Biochemist: The target is an exonuclease domain-containing protein, possibly just one domain of it: MIVADIEATGLDPKKHSILSIGAVELEHPERQFYGECRMWEGASIMSDALEVNGFTRQECTDPKKHSLEELMQLFLHWINQCEEKTLAGHNVSFDRDFMNDSFARAHIGWHFPYRTLDLHTMAYMDATKRSIAIPHKNERTDLSLDAILSYLGLPEEPKPHIGINGAKYEAEAFSRLLYGKNLLPEFEKYPINHPE

The starting binder is a nanobody, numbered sequentially along its chain: QVQLQESGGGLVQAGGSLRLSCAASGTTSSIQYTGWYRQAPGKEREFVATIFNDGDTLYADSVKGRFTISRDNAKNTVYLQMNSLKPEDTAVYYCAVDNIDSASSPYWGQGTQVTVSS

Predicted structure:
Amino acid sequence: MIVADIEATGLDPKKHSILSIGAVELEHPERQFYGECRMWEGASIMSDALEVNGFTRQECTDPKKHSLEELMQLFLHWINQCEEKTLAGHNVSFDRDFMNDSFARAHIGWHFPYRTLDLHTMAYMDATKRSIAIPHKNERTDLSLDAILSYLGLPEEPKPHIGINGAKYEAEAFSRLLYGKNLLPEFEKYPINHPE
Amino acid sequence: QVQLQESGGGLVQAGGSLRLSCAASGTTSSIQYTGWYRQAPGKEREFVATIFNDGDTLYADSVKGRFTISRDNAKNTVYLQMNSLKPEDTAVYYCAVDNIDSASSPYWGQGTQVTVSS
């Protein structure tokens, strides 16, 4: 299971670019990836996206950063070292669509399969089985990453959102939901609230 | 922080060889991979080679079979052995280090000039 989290210049992979990729292999949590790139030529920036992720407009075009092709080659090498390549994360279809578009832009003949493991779905199932109320907003579920982390007795993700931190917090949450176990050393101090 | 010191550039005739060195110091424990890149005047920077912490290597197609990346862990130094050099290999060569814990761009060396005369 590859738990991945991206930061991007917006919400549409056809218009916006990846800026960073963070990933953790759940079965081997010491196997971690982090990389940043400048946006691909012709990509757009949504102003609200940069406020959330903390990247500056200058960083989005910084020639000192990797190109998108360089980042995707490095990430593919890391993926190929992983034993199990099912993509996972919070709202992970967003990350999949951006990463698969980016592989294609980089002229890489590989992509993630469409099947994913979504942390939102797992948290929904766990809360439902325990008869715990699921938060709603605007007639839909409101299980943000921070809401799921709080549900598990974990701290909120630090700001600004660095890609590796998001992947680490999501991987810890997956381990606690799937196995009732701590995964990463930095989370050992937080009690397990959802044993098997 | 990581500090990088590159050396080994110079002038060489076509068909010749050079060995570039990239010595890393400072906080080197979080390095994921080290790479060589090059930039010719008026062109974009291009990827040359990468060595990963597990020793695996990746090369640009333009240098496969001619260039070899290697690492001496005792010296925290990455090498680029460049053989069968061509005039189109003329560029400033940069070492870059990617850190797992960095919230910023790769750390770059200052660059070393390689000039291949015909």

How does it sit?

Structural biologist: Every structure and outcome here is a prediction, with no binding measurements behind it. The binder's CDR1 and CDR3 meet the target strand around Phe33 and Tyr34, while CDR2 lies against the helix bearing Leu74, His77 and Gln81. Framework residues Tyr37, Arg45 and Trp108 reach the target's Glu70 and the loop around Lys64.

Biochemist: The first trial is Tyr33→Glu in CDR1, where the tyrosine rests against the target's Phe33 and Leu74. What happens?

Structural biologist: The variant is less likely to bind, by the model. Glutamate keeps Leu74 but loses Phe33, and the binder's Gln32 and Thr50 lose contacts too, though its Leu58 gains one. A charge probably suits this nonpolar patch poorly.

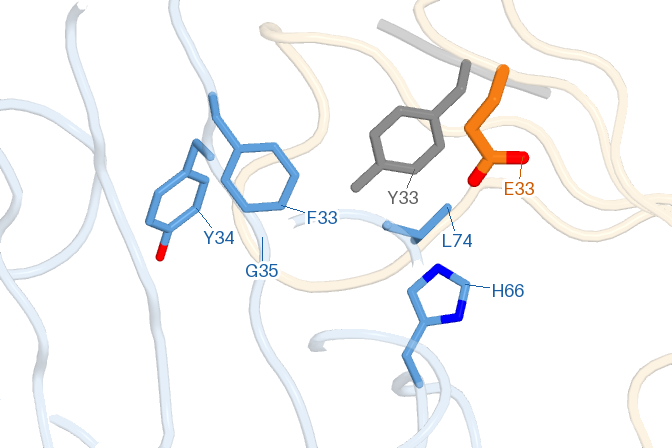
Tyr33→Glu near the target's Phe33 and Leu74, with the old side chain gray, the new one orange and target residues blue. Only one of the repeated predictions is pictured each time, with dashes for its possible hydrogen bonds; some don't hold up in repeat predictions, and the text doesn't count them.

Biochemist: In CDR3, Ile100 touches the target's Gln32, Phe33, Tyr34 and Ile164. What about Ile100→Asn?

Structural biologist: It scores about the same, so isoleucine stays. Asparagine retains Ile164 and hydrogen-bonds to the target's Gln32, which may offset the lost aromatic contacts.

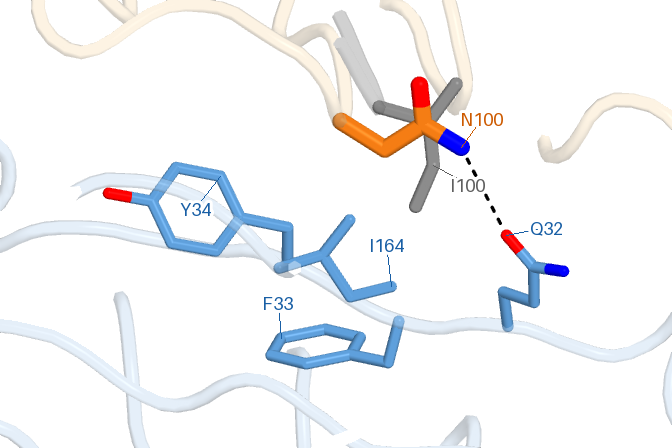
Ile100→Asn with the target's Gln32, Phe33, Tyr34 and Ile164.

Biochemist: And Ser105→Thr? That CDR3 serine only grazes the target's Glu36 and Lys65.

Structural biologist: By the score, it is far inferior. The binder is no longer placed with any confidence. Branching next to the backbone might disturb the loop, but such light contacts don't explain the result.

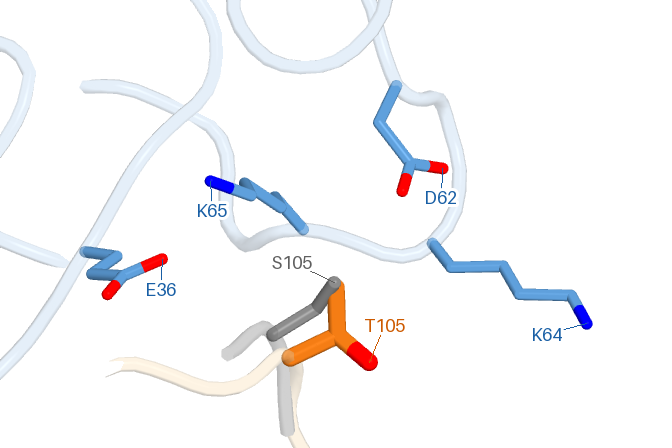
Ser105→Thr beside the target's Glu36, Asp62, Lys64 and Lys65.

Biochemist: Ser102, in the same loop, brushes the target's Tyr34 and Glu36. How does Ser102→Glu fare?

Structural biologist: The model makes it much less likely to bind and finds no reliable arrangement. Repulsion from the target's Glu36 is possible, though there is no trustworthy structure to check.

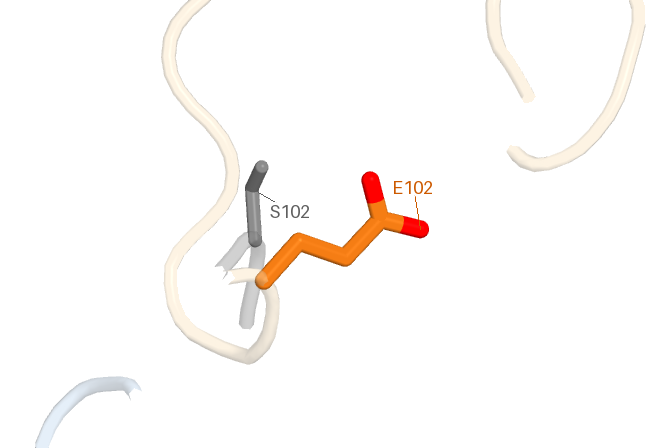
Ser102→Glu, with no target residue near enough to be drawn.

Biochemist: Next is Ala103→Leu, also in CDR3, where alanine makes faint contact with the target's Glu36 and Ile162.

Structural biologist: That design is far inferior by the score. Its docking is uncertain, leaving no dependable contacts to explain why.

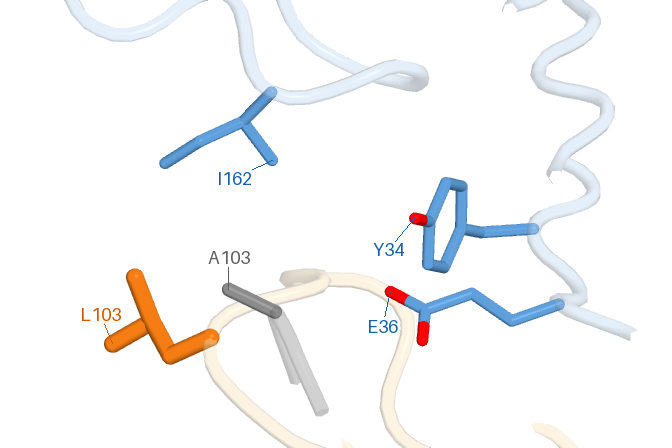
Ala103→Leu near the target's Tyr34, Glu36 and Ile162.

Biochemist: What does Ile100→Val do to isoleucine's hold on the target's Gln32, Phe33, Tyr34 and Ile164?

Structural biologist: Binding becomes much less likely, by the model, with no convincing placement. Valine may shorten the nonpolar reach without offering asparagine's compensating hydrogen bond, but that is a guess.

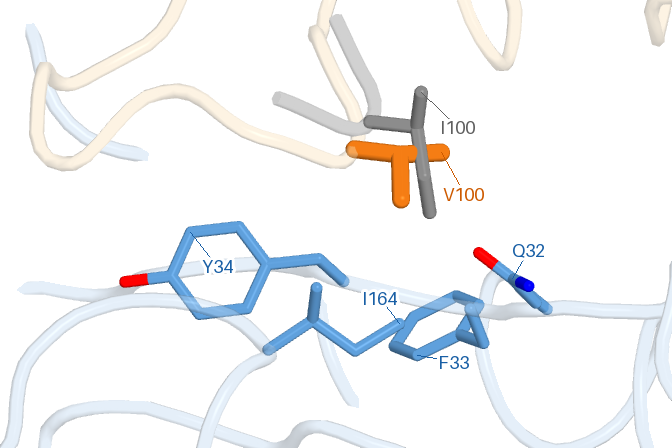
Ile100→Val with the target's Gln32, Phe33, Tyr34 and Ile164.

Biochemist: In CDR2, Asp56 lies against the target's His77 and hydrogen-bonds to it. What comes of Asp56→Ser?

Structural biologist: It is far superior by the score and becomes the best design so far. Serine keeps the His77 bond and touches the target's Gln81, while the binder's Asp54 gains a salt bridge with the target's Arg31. Removing one of two nearby negative charges may let the loop settle without sacrificing the hydrogen bond.

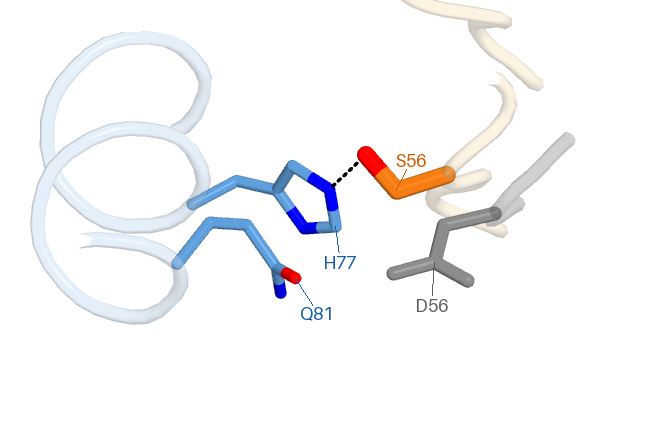
Asp56→Ser beside the target's His77 and Gln81.

Biochemist: With Ser56 carried forward, what about Thr28→Ile? This CDR1 threonine has no consistent contact with the target.

Structural biologist: The design is about as likely to bind, by the model, and the edit is dropped. Isoleucine finds no lasting partner either, so the position seems to lie outside the interface.

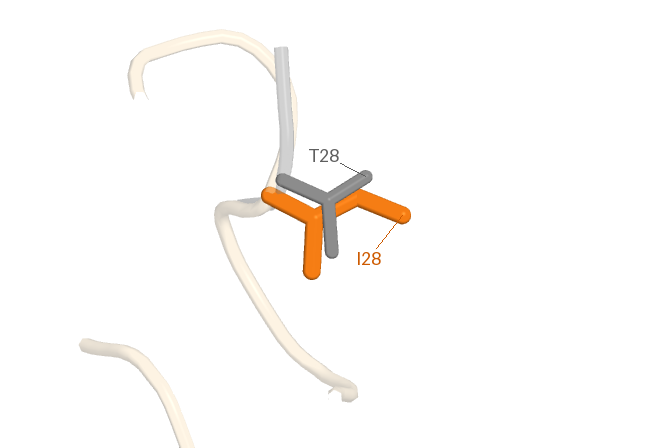
Thr28→Ile, with no target residue within drawing range.

Biochemist: Now Ala103→Arg. In the best design so far, the alanine touches the target's Ile162, and its backbone hydrogen-bonds to the target's Lys65.

Structural biologist: The score hardly moves, so alanine remains. Arginine keeps both contacts, adding a salt bridge to the target's Glu59 and a hydrogen bond to its Gly54 backbone. The cost of desolvating and ordering a flexible side chain may cancel those gains. Bulk alone is unlikely to explain the leucine result, although that trial lacked Ser56.

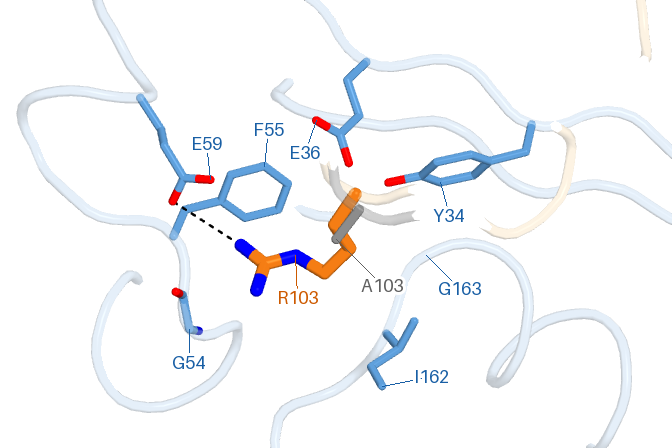
Ala103→Arg near the target's Glu36, Gly54, Glu59 and Ile162.

Biochemist: The binder's Gln32, in CDR1, leans on the target's Tyr34 and hydrogen-bonds to its backbone. What of Gln32→Arg?

Structural biologist: By the model, it is much less likely to bind. The backbone bond survives, but the packing on Tyr34 goes. The binder's Tyr33 also leaves the target strand and its Thr50 loses the target's Leu74. Despite new contacts elsewhere, the long, charged side chain seems to unsettle this region.

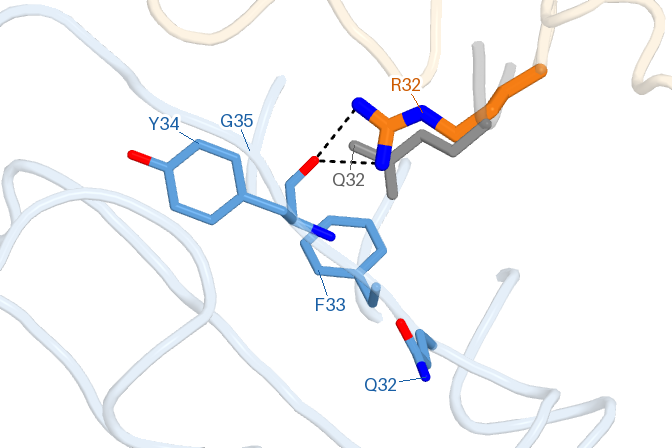
Gln32→Arg along the target's Gln32, Phe33, Tyr34 and Gly35.

Biochemist: Ser104 in CDR3 just skims the target's Glu36 and Lys65. Does Ser104→Asn matter?

Structural biologist: It comes out roughly level by the score and isn't kept. Asparagine makes no stable contact, and the binder's Ile100 loses the target's Tyr34, apparently at little cost.

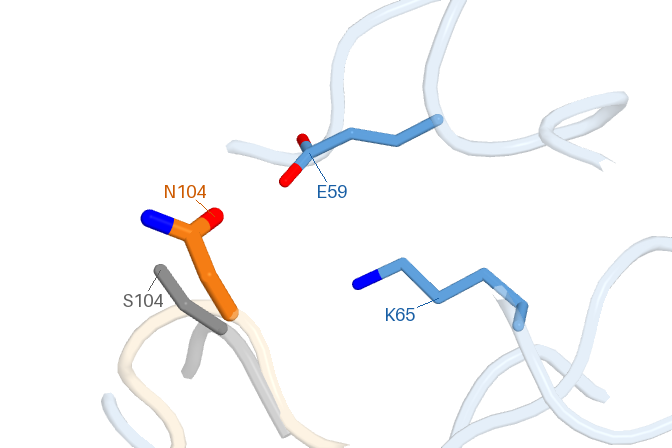
Ser104→Asn near the target's Glu59 and Lys65.

Biochemist: Asp98, in CDR3, both touches and hydrogen-bonds to the target's His66. How about Asp98→Tyr?

Structural biologist: That one is inferior by the score. The ring still meets His66, but the hydrogen bond is gone, and among other shifts the binder's Tyr33 swaps its strand contacts for a bond to His66. A compact carboxylate probably partners this histidine better.

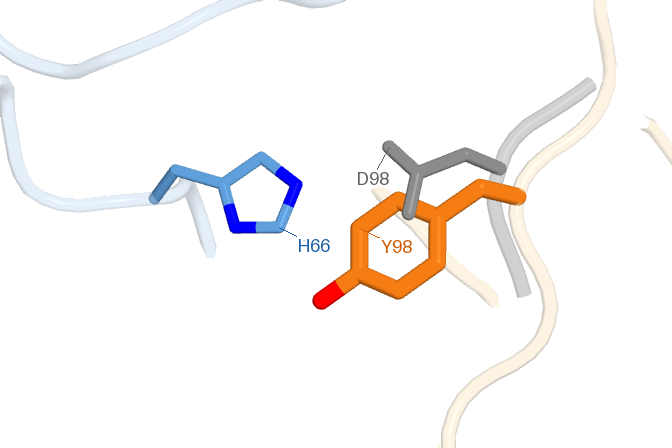
Asp98→Tyr beside the target's His66.

Biochemist: Then Ser56→Leu, replacing the CDR2 serine that bonds to the target's His77 and touches its Gln81?

Structural biologist: The model rates it much less likely to bind than the best design so far. Leucine contacts both residues but cannot make the side-chain hydrogen bond. This spot appears to prefer something small and polar.

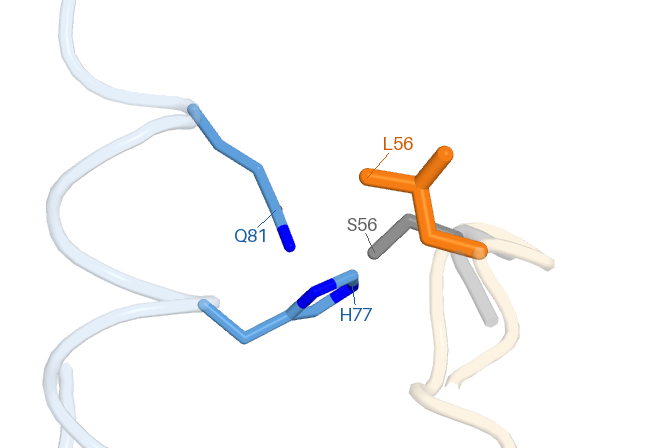
Ser56→Leu with the target's His77 and Gln81.

Biochemist: What about Ser105→Tyr, at the serine that lightly brushes the target's Glu36 and Lys65?

Structural biologist: It is inferior by the score. Tyrosine lies against the target's Asp62, Lys64 and Lys65, but the binder's Asp54 loses its salt bridge and its Ile100 loses both aromatic partners. Together with threonine, this suggests that serine suits the loop's shape.

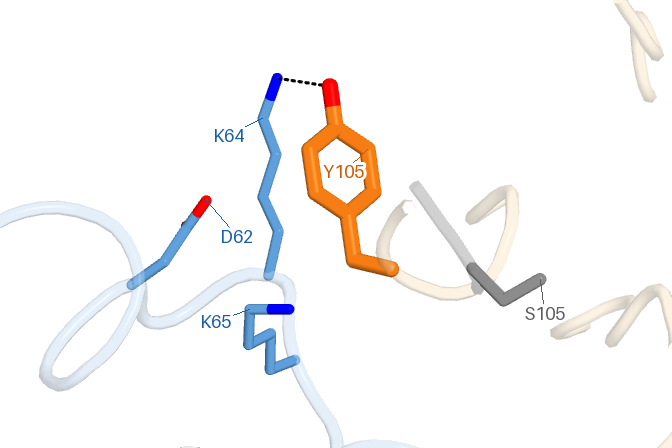
Ser105→Tyr near the target's Asp62, Lys64 and Lys65.

Biochemist: And Gln32→Leu, at the binder glutamine that rests on the target's Tyr34 and bonds to its backbone?

Structural biologist: This design is more likely to bind, by the model, and the edit is kept. Leucine gives up the hydrogen bond but packs against both Phe33 and Tyr34 of the target, which the binder's Ile100 releases. Unlike arginine, it offers an uncharged, nonpolar surface that probably suits those rings.

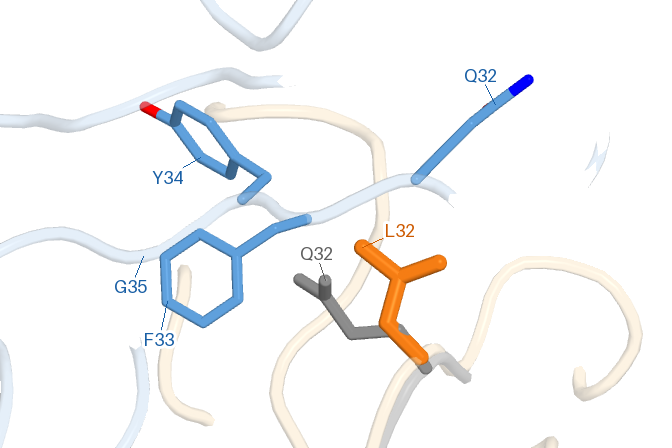
Gln32→Leu along the target's Gln32, Phe33, Tyr34 and Gly35.

Biochemist: Which design is best overall?

Structural biologist: The one with Gln32→Leu + Asp56→Ser, far superior to the start by the score and with a confidently predicted interface: QVQLQESGGGLVQAGGSLRLSCAASGTTSSILYTGWYRQAPGKEREFVATIFNDGSTLYADSVKGRFTISRDNAKNTVYLQMNSLKPEDTAVYYCAVDNIDSASSPYWGQGTQVTVSS

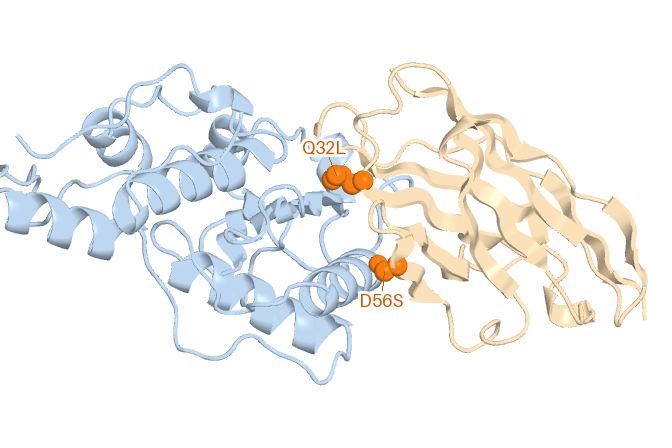
The whole final complex, with the target pale blue, the binder pale orange and side chains that differ from the start as orange spheres.

Biochemist: So what does this target want from a binder?

Structural biologist: The predictions favor nonpolar packing flanked by compact polar partners. The binder's Leu32 and Tyr33 cover the target's Phe33, Tyr34 and Leu74, and the charged replacements tried there fare worse. Small, neutral Ser56 suits the target's His77 and Asp98 suits its His66, while Asp54 pairs with its Arg31. The binder's Tyr37, Arg45, Thr50, Phe52, Leu58, Pro106 and Trp108 also make contact, but are untested.

The predictions argue against trading either histidine hydrogen bond for bulk. Binder position 100 accepts isoleucine or asparagine but not valine, and CDR3 does poorly with Glu102, Leu103, Thr105 or Tyr105. A lightly touching residue can still matter, and extra contacts alone don't make predicted binding more likely.